# Recognition of a PTS EIIB domain by a nanobody

A helical glycine, with no side chain to shield its backbone, marked the site where a nanobody met its target, a PTS EIIB type-3 domain-containing protein from Bacillota. Every structure and every effect on binding described here came from computation, not experiment.

Target sequence: MAQLKIALFCSGGMSSSLAGANMQKVFDKEGKDVQVDAYDLGMVDEVGDEVDVIMLAPQISWDYDAVKKSFPDKKVIKLTMQEFGSMSGQVLIDRLTKEGIEYE

Starting nanobody: EVQLLESGGGEVQPGGSLRLSCAASGFTVGRSVMSWYRQAPGKQREWVSTIFRDGSIAYAESVKGRFTISRDNAKNTLYLQMSSLRAEDTAVYYCATYIITSGGRHAEVKEYWGQGTLVTVKP

This is the structural model for those sequences.
């Protein structure tokens, strides 16, 4: 399988970069072929078609339905405040498994 | 140079209230992601609450509705107001922050932790 690519979006600041880095750290430690990159919300139209999974921070005003409509063939996940607030890479990865997303 | 110092722990009866403080130096609380964690004896550390740079707030389900995270940017201090305390809330409470130590898409994150303050809820 090709490398799984995940884009994580937040409304600004460093929060998505922190969460993305924590996810990437877990994937790298476990030897998984997954790339996680964090983006500002304004980049979604440029990046959404380039990735397999779109993860949205709970602070984003967009809802799941709006993003899924724009990217119907992509996996779209809107994180809960509980999931995102823990800043745990493993919690975010567990959400991927819950959604049935396979990798490596 | 980053330092975090928790205070305000103590003994309290079930149903009681406490306010924890985390005095910060070496960084600006109001521009940072700040979290509270807790660790009961013999258990793994458990996330409690986070306040984000933009002021949005997240709580662990076990404390939602009972605990309130806040910050005072003039004092560079993070707070945790705890109410309706229960025996299972007994733990050492830690504040934490996260600082990105390298730029780019694959930034590294360094975690900073305080020494903790003990909260004991009597049986």
């Amino acid at each position: 399988m090709a490398q799984l690519k995940i884009a994580l979006f937040c409304s600004g600041g460093m929060s998505s970069s922190l969460a993305g880095a924590n996810m990437q750290k877990v994937f790298d430690k476990e030897g998984k072929d997954v790339q996680v990159d964090a983006y500002d919300l304004g980049m979604v139209d440029e990046v959404g078609d380039e990735v397999d999974v779109i993860m949205l921070a709970p602070q984003i005003s967009w809802d799941y339905d709006a993003v899924k409509k724009s990217f119907p063939d992509k996996k779209v996940i809107k994180l809960t405040m509980q999931e995102f607030g823990s800043m745990s890479g493993q919690v975010l990865i567990d959400r991927l498994t819950k959604e049935g997303i396979e990798y490596e | 140079e980053v330092q975090l110092l928790e205070s305000g722990g103590g003994e309290v009866q079930p149903g009681g209230s406490l306010r924890l403080s985390c005095a910060a130096s070496g960084f600006t609380v109001g521009r940072s992601v700040m979290s509270w964690y807790r660790q009961a004896p013999g258990k793994q550390r458990e996330w409690v609450s986070t306040i984000f740079r933009d002021g949005s707030i997240a709580y662990a389900e076990s404390v939602k509705g009972r605990f309130t995270i806040s910050r005072d940017n003039a004092k560079n201090t993070l707070y945790l107001q705890m109410s309706s305390l229960r025996a299972e809330d007994t733990a050492v409470y830690y504040c934490a922050t996260y600082i990105i130590t390298s730029g780019g898409r694959h930034a590294e994150v360094k975690e900073y932790w305080g020494q903790g303050t003990l909260v004991t809820v009597k049986p």

Numbering is sequential along each chain, not by an antibody scheme. The backbone of target Gly85 initially hydrogen-bonded to nanobody Trp47 and Thr50, while target Leu18 lay against nanobody Val33, Tyr98 and Val109. All substitutions were in the nanobody, and each mutant was built from and compared with the reference, the best design so far.

## Phenylalanine 52 to serine, arginine 105 to tyrosine

Phe52, in CDR2, rested on target Ser15, Phe84, Gly85 and Met87. Arg105, in CDR3, formed a salt bridge with target Asp37 and a hydrogen bond with Tyr39. Where both were replaced, predicted affinity slipped. No reliable pose emerged, but lost packing or charge pairing could have been responsible.

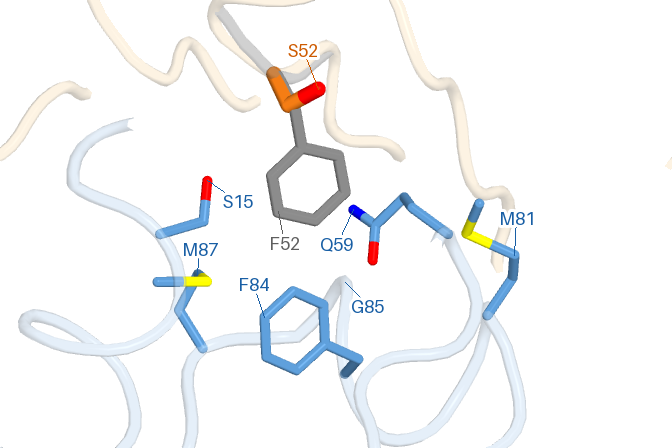
Phenylalanine 52 (gray) to serine (orange), overlaid on the reference pose near target Phe84 and Met87 (blue). Only one of the repeated predictions is pictured each time, with dashes for its possible hydrogen bonds; the text follows the consensus of the predictions, so the two can differ.

## Phenylalanine 52 to leucine, serine 56 to arginine, alanine 58 to tyrosine

Alongside Phe52 in CDR2, Ser56 hydrogen-bonded to target Gln59 and Ala58 touched target Met81. Carrying these substitutions, the nanobody was predicted to be a weaker binder. Its placement was uncertain, though two enlarged side chains may have crowded the interface.

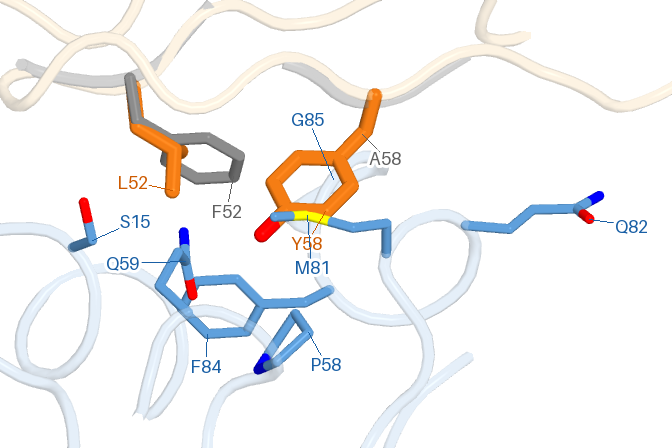
Phenylalanine 52 to leucine and alanine 58 to tyrosine, overlaid on the reference pose near target Met81 and Phe84.

## Alanine 58 to glutamate, arginine 105 to lysine, valine 109 to alanine

The original residues contacted target Met81, Asp37 and Leu18, respectively. Their replacement seemed to hurt modelled binding. Without a dependable structure, a charge beside methionine and reduced nonpolar contact remained only possible causes.

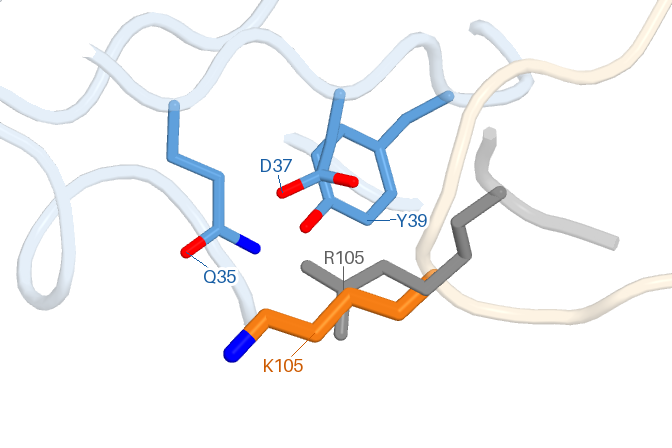
Arginine 105 to lysine, with target Asp37 and Tyr39.

## Valine 33 to methionine, isoleucine 100 to proline, valine 109 to alanine

Val33 in CDR1 and Val109 in CDR3 both met target Leu18, while Ile100 met target Met14. Once these substitutions were introduced, binding was expected to weaken. The mutant could not be placed confidently, and no single cause stood out.

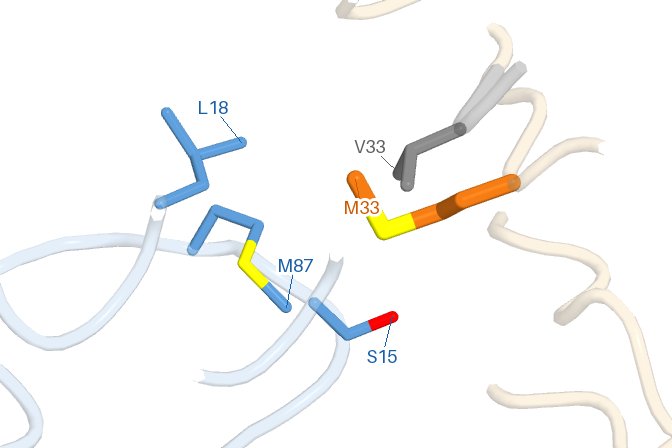
Valine 33 to methionine, with target Ser15, Leu18 and Met87.

## Tyrosine 98 to arginine

Tyr98, in CDR3, lay against target Leu18 and Met87. Per the model, binding with arginine moved downward. The geometry was unresolved, but a charged group probably suited these nonpolar neighbours poorly.

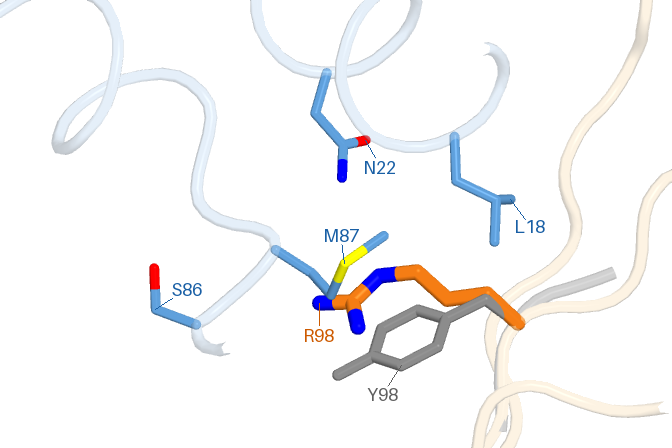
Tyrosine 98 to arginine, overlaid on the reference pose near target Leu18 and Met87.

## Phenylalanine 52 to proline, serine 56 to glutamine, tyrosine 98 to threonine

Both aromatic residues touched target Met87, and Ser56 bonded to target Gln59. With all three replaced, computed affinity fell. No trustworthy pose resulted, although removing both rings plausibly cost nonpolar contact.

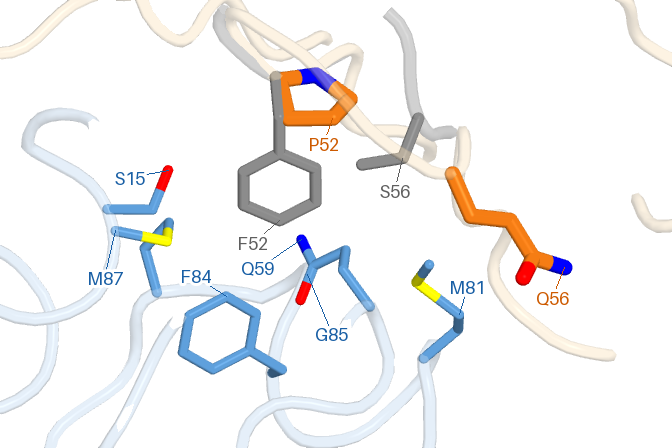
Phenylalanine 52 to proline and serine 56 to glutamine, overlaid on the reference pose near target Gln59 and Phe84.

## Tyrosine 98 to methionine

This substitution removed the ring resting on target Leu18 and Met87. Carrying methionine, the nanobody was predicted to be a stronger binder, and it became the reference. Met98 packed against target Met87, suggesting that a flexible, nonpolar chain fitted better than a rigid phenol.

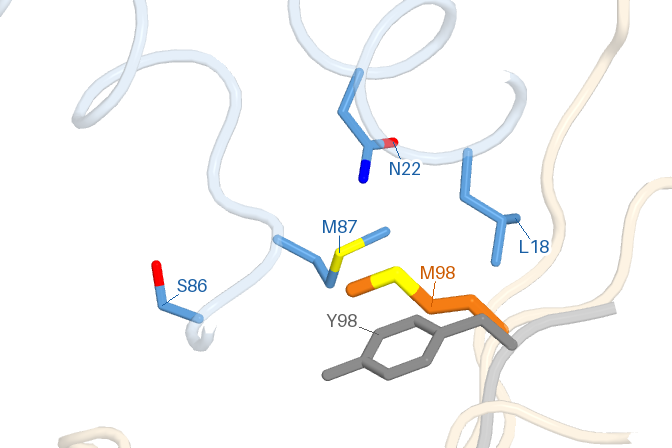
Tyrosine 98 to methionine, with target Leu18 and Met87.

## Isoleucine 100 to proline, glutamate 108 to aspartate

In the new reference, Ile100 touched target Leu18, while Glu108 had no lasting target contact. The pair of substitutions seemed to hurt modelled binding severely. The pose was uncertain; proline may have distorted CDR3 by restricting its backbone.

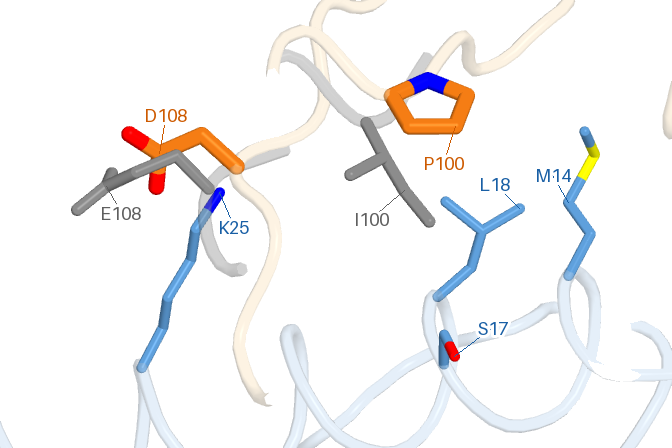
Isoleucine 100 to proline and glutamate 108 to aspartate, with target Leu18 and Lys25.

## Arginine 31 to phenylalanine, threonine 50 to glutamine, isoleucine 57 to leucine

Arg31 and Ile57 only grazed target Met14 and Met81, respectively, whereas Thr50 bonded to the target's Gly85 backbone. With these substitutions, binding was expected to weaken greatly. No reliable structure emerged, but glutamine may have been too long to preserve that bond.

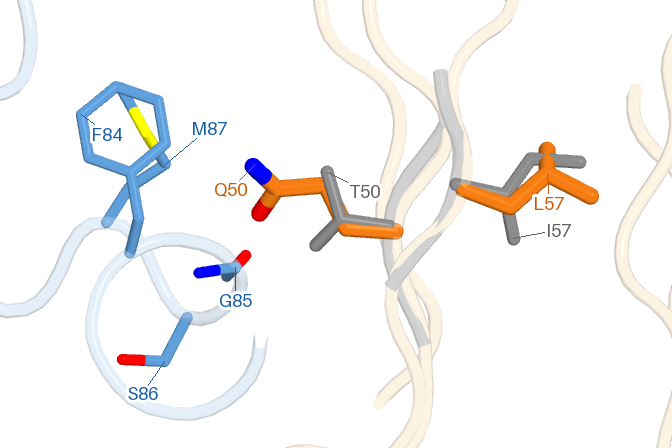
Threonine 50 to glutamine and isoleucine 57 to leucine, overlaid on the reference pose near target Gly85.

## Phenylalanine 52 to valine, arginine 105 to histidine

Phe52 covered the patch around target Phe84, and Arg105 paired with target Asp37. Per the model, binding moved sharply downward. Placement was doubtful, leaving valine's short reach and histidine's weak charge as possible explanations.

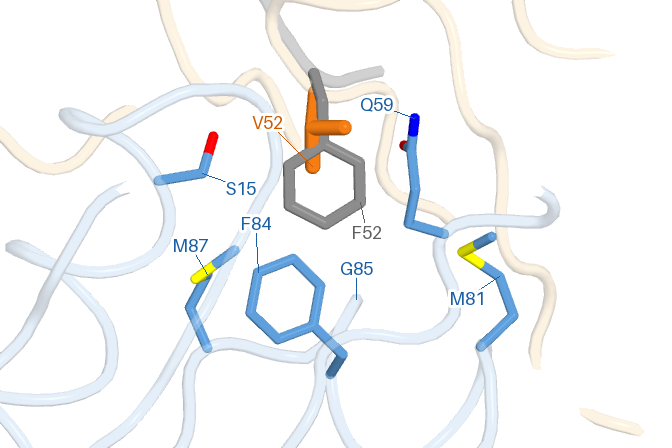
Phenylalanine 52 to valine, with target Ser15, Phe84 and Met87.

## Threonine 50 to valine, methionine 98 to isoleucine, isoleucine 100 to phenylalanine

The original residues engaged target Gly85, Met87 and Leu18, respectively. Where these substitutions were made, predicted affinity dropped steeply. Valine lacked threonine's hydrogen-bonding hydroxyl, but with no credible pose, altered packing in CDR3 was equally plausible.

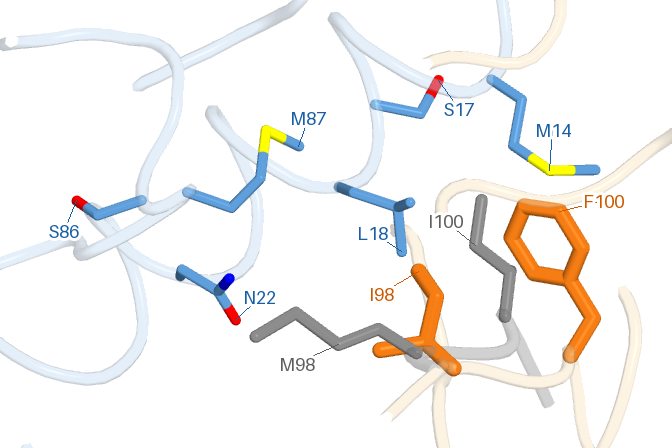
Methionine 98 to isoleucine and isoleucine 100 to phenylalanine, overlaid on the reference pose near target Leu18 and Met87.

## Phenylalanine 52 to threonine, serine 56 to isoleucine

Phe52 lay against target Phe84 and its neighbours, and Ser56 bonded to target Gln59. The mutant was predicted to be a much weaker binder. Its arrangement was unresolved, but reversing the polarity of both positions probably mismatched their partners.

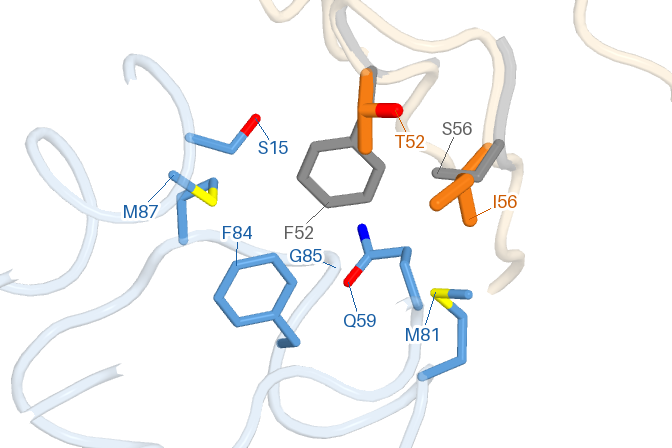
Phenylalanine 52 to threonine and serine 56 to isoleucine, overlaid on the reference pose near target Gln59 and Phe84.

## Phenylalanine 52 to asparagine, arginine 53 to glutamine, arginine 105 to phenylalanine

Phe52 and Arg105 held their contacts at target Phe84 and Asp37, while Arg53 merely brushed target Met14. Replacing them seemed to hurt computed binding badly. No dependable pose resulted, though polar asparagine was probably ill suited to the largely nonpolar patch.

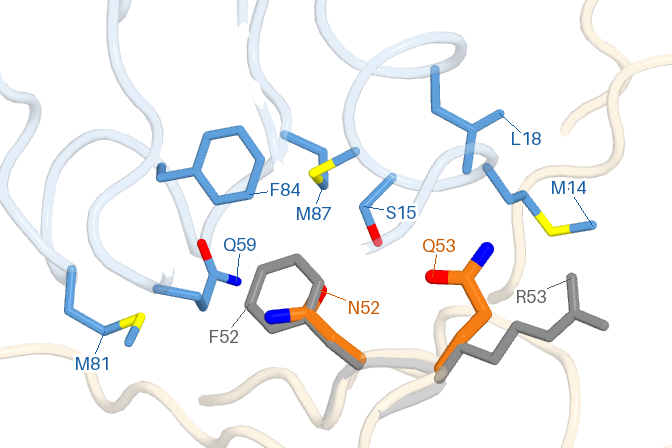
Phenylalanine 52 to asparagine and arginine 53 to glutamine, overlaid on the reference pose near target Met14 and Phe84.

## Arginine 53 to glutamate, isoleucine 100 to leucine, threonine 101 to leucine

Arg53 skimmed target Met14, Ile100 touched target Leu18, and Thr101 had no steady target partner. With these substitutions, binding was expected to improve greatly, and the mutant became the reference.

Glu53 packed against target Met14 and Ser15, hydrogen-bonding to both backbones and to the serine side chain. Leu100 spanned target Met14 and Leu18, nanobody Val33 gained contact with target Ser15, and Leu101 remained unengaged. Because a helix began at target Met14, the carboxylate plausibly satisfied exposed backbone amides, although its contribution was not isolated.

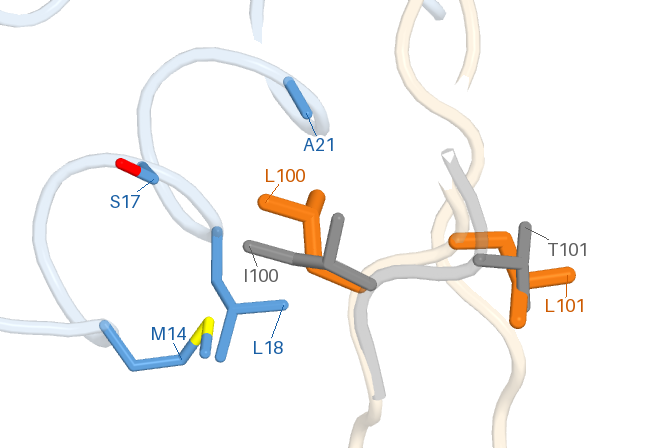
Isoleucine 100 to leucine and threonine 101 to leucine, with target Met14 and Leu18.

## Phenylalanine 52 to leucine, isoleucine 99 to aspartate

Phe52 still contacted target Ser15, Phe84, Gly85 and Met87, while Ile99 scarcely reached target Leu18. Per the model, binding moved upward, and both substitutions were carried forward.

Leu52 met target Ser15, Met81 and Phe84, whereas Asp99 only grazed target Met14 and Leu18. Nanobody Trp47, Thr50 and Glu53 gained packing against target Gln82, Gly85 and Gly13, respectively. Hydrogen bonds from nanobody Tyr37, Trp47 and Ser56 were lost. The smaller leucine may have let the surfaces settle together, but its effect could not be separated from that of Asp99.

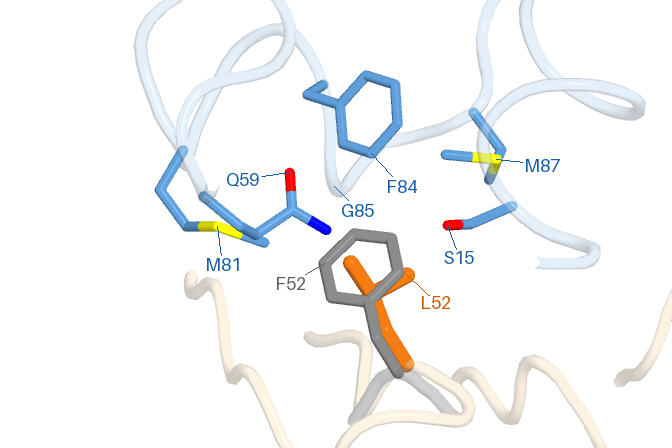
Phenylalanine 52 to leucine, with target Ser15, Met81 and Phe84.

## Valine 33 to methionine, histidine 106 to threonine

Val33 sat against target Ser15 and Leu18, and His106 against target Gln24. Where both were replaced, predicted affinity fell sharply. Met33 contacted target Met87 instead, and Thr106 found no steady partner, so either loss of the original packing could have mattered.

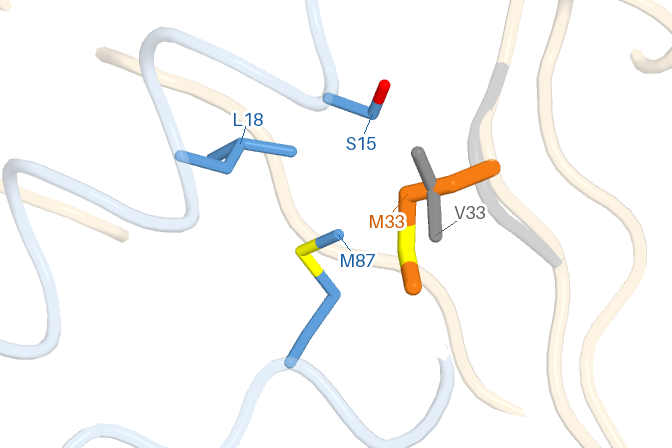
Valine 33 to methionine, with target Ser15, Leu18 and Met87.

## Serine 56 to asparagine, methionine 98 to serine, alanine 107 to lysine

Ser56 now touched target Met81, Met98 met target Leu18 and Met87, and Ala107 brushed target Ala21. Carrying these substitutions, the nanobody was predicted to be a weaker binder.

Asn56 and Lys107 kept their predecessors' contacts, but Ser98 reached only target Leu18. Nanobody Ala58 gained contact with target Gly85, while Leu52 lost target Met81 and the Tyr59 backbone lost its hydrogen bond to target Gln82. The losses probably outweighed the gain.

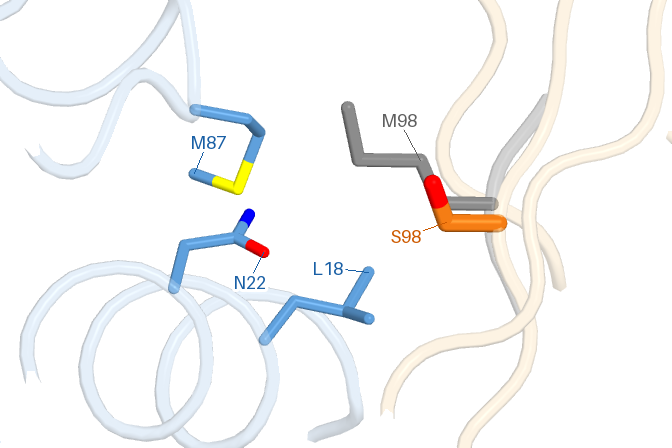
Methionine 98 to serine, with target Leu18 and Met87.

## The final design

The best design carried Leu52, Glu53, Met98, Asp99, Leu100 and Leu101. It had a confidently modelled interface and was predicted to bind far better than the starting nanobody.

Final sequence: EVQLLESGGGEVQPGGSLRLSCAASGFTVGRSVMSWYRQAPGKQREWVSTILEDGSIAYAESVKGRFTISRDNAKNTLYLQMSSLRAEDTAVYYCATMDLLSGGRHAEVKEYWGQGTLVTVKP

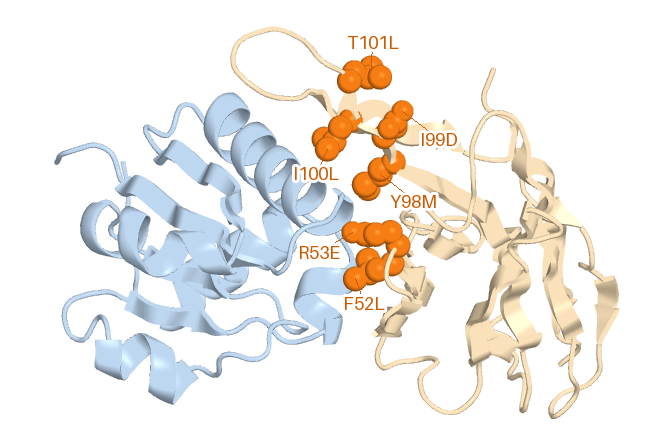
The final complex, with the target pale blue, the nanobody pale orange and substituted side chains as orange spheres.

## What the predictions favored

The predictions favored well-fitted nonpolar side chains on the nanobody: leucine at 52 against target Met81 and Phe84, methionine at 98 across target Leu18 and Met87, and Val33, Leu100 and Val109 around target Leu18. They also favored polar groups directed at the target backbone, with Glu53 at target Met14 and Ser15, and Thr50, beside the packing Trp47, at target Gly85.

Among the retained substitutions, only methionine at 98 was shown to help on its own, and arginine there was disfavored. Other warnings came from combined substitutions, and argued tentatively against small or polar residues at 52 and 98, proline at 100, methionine at 33 and replacement of Thr50.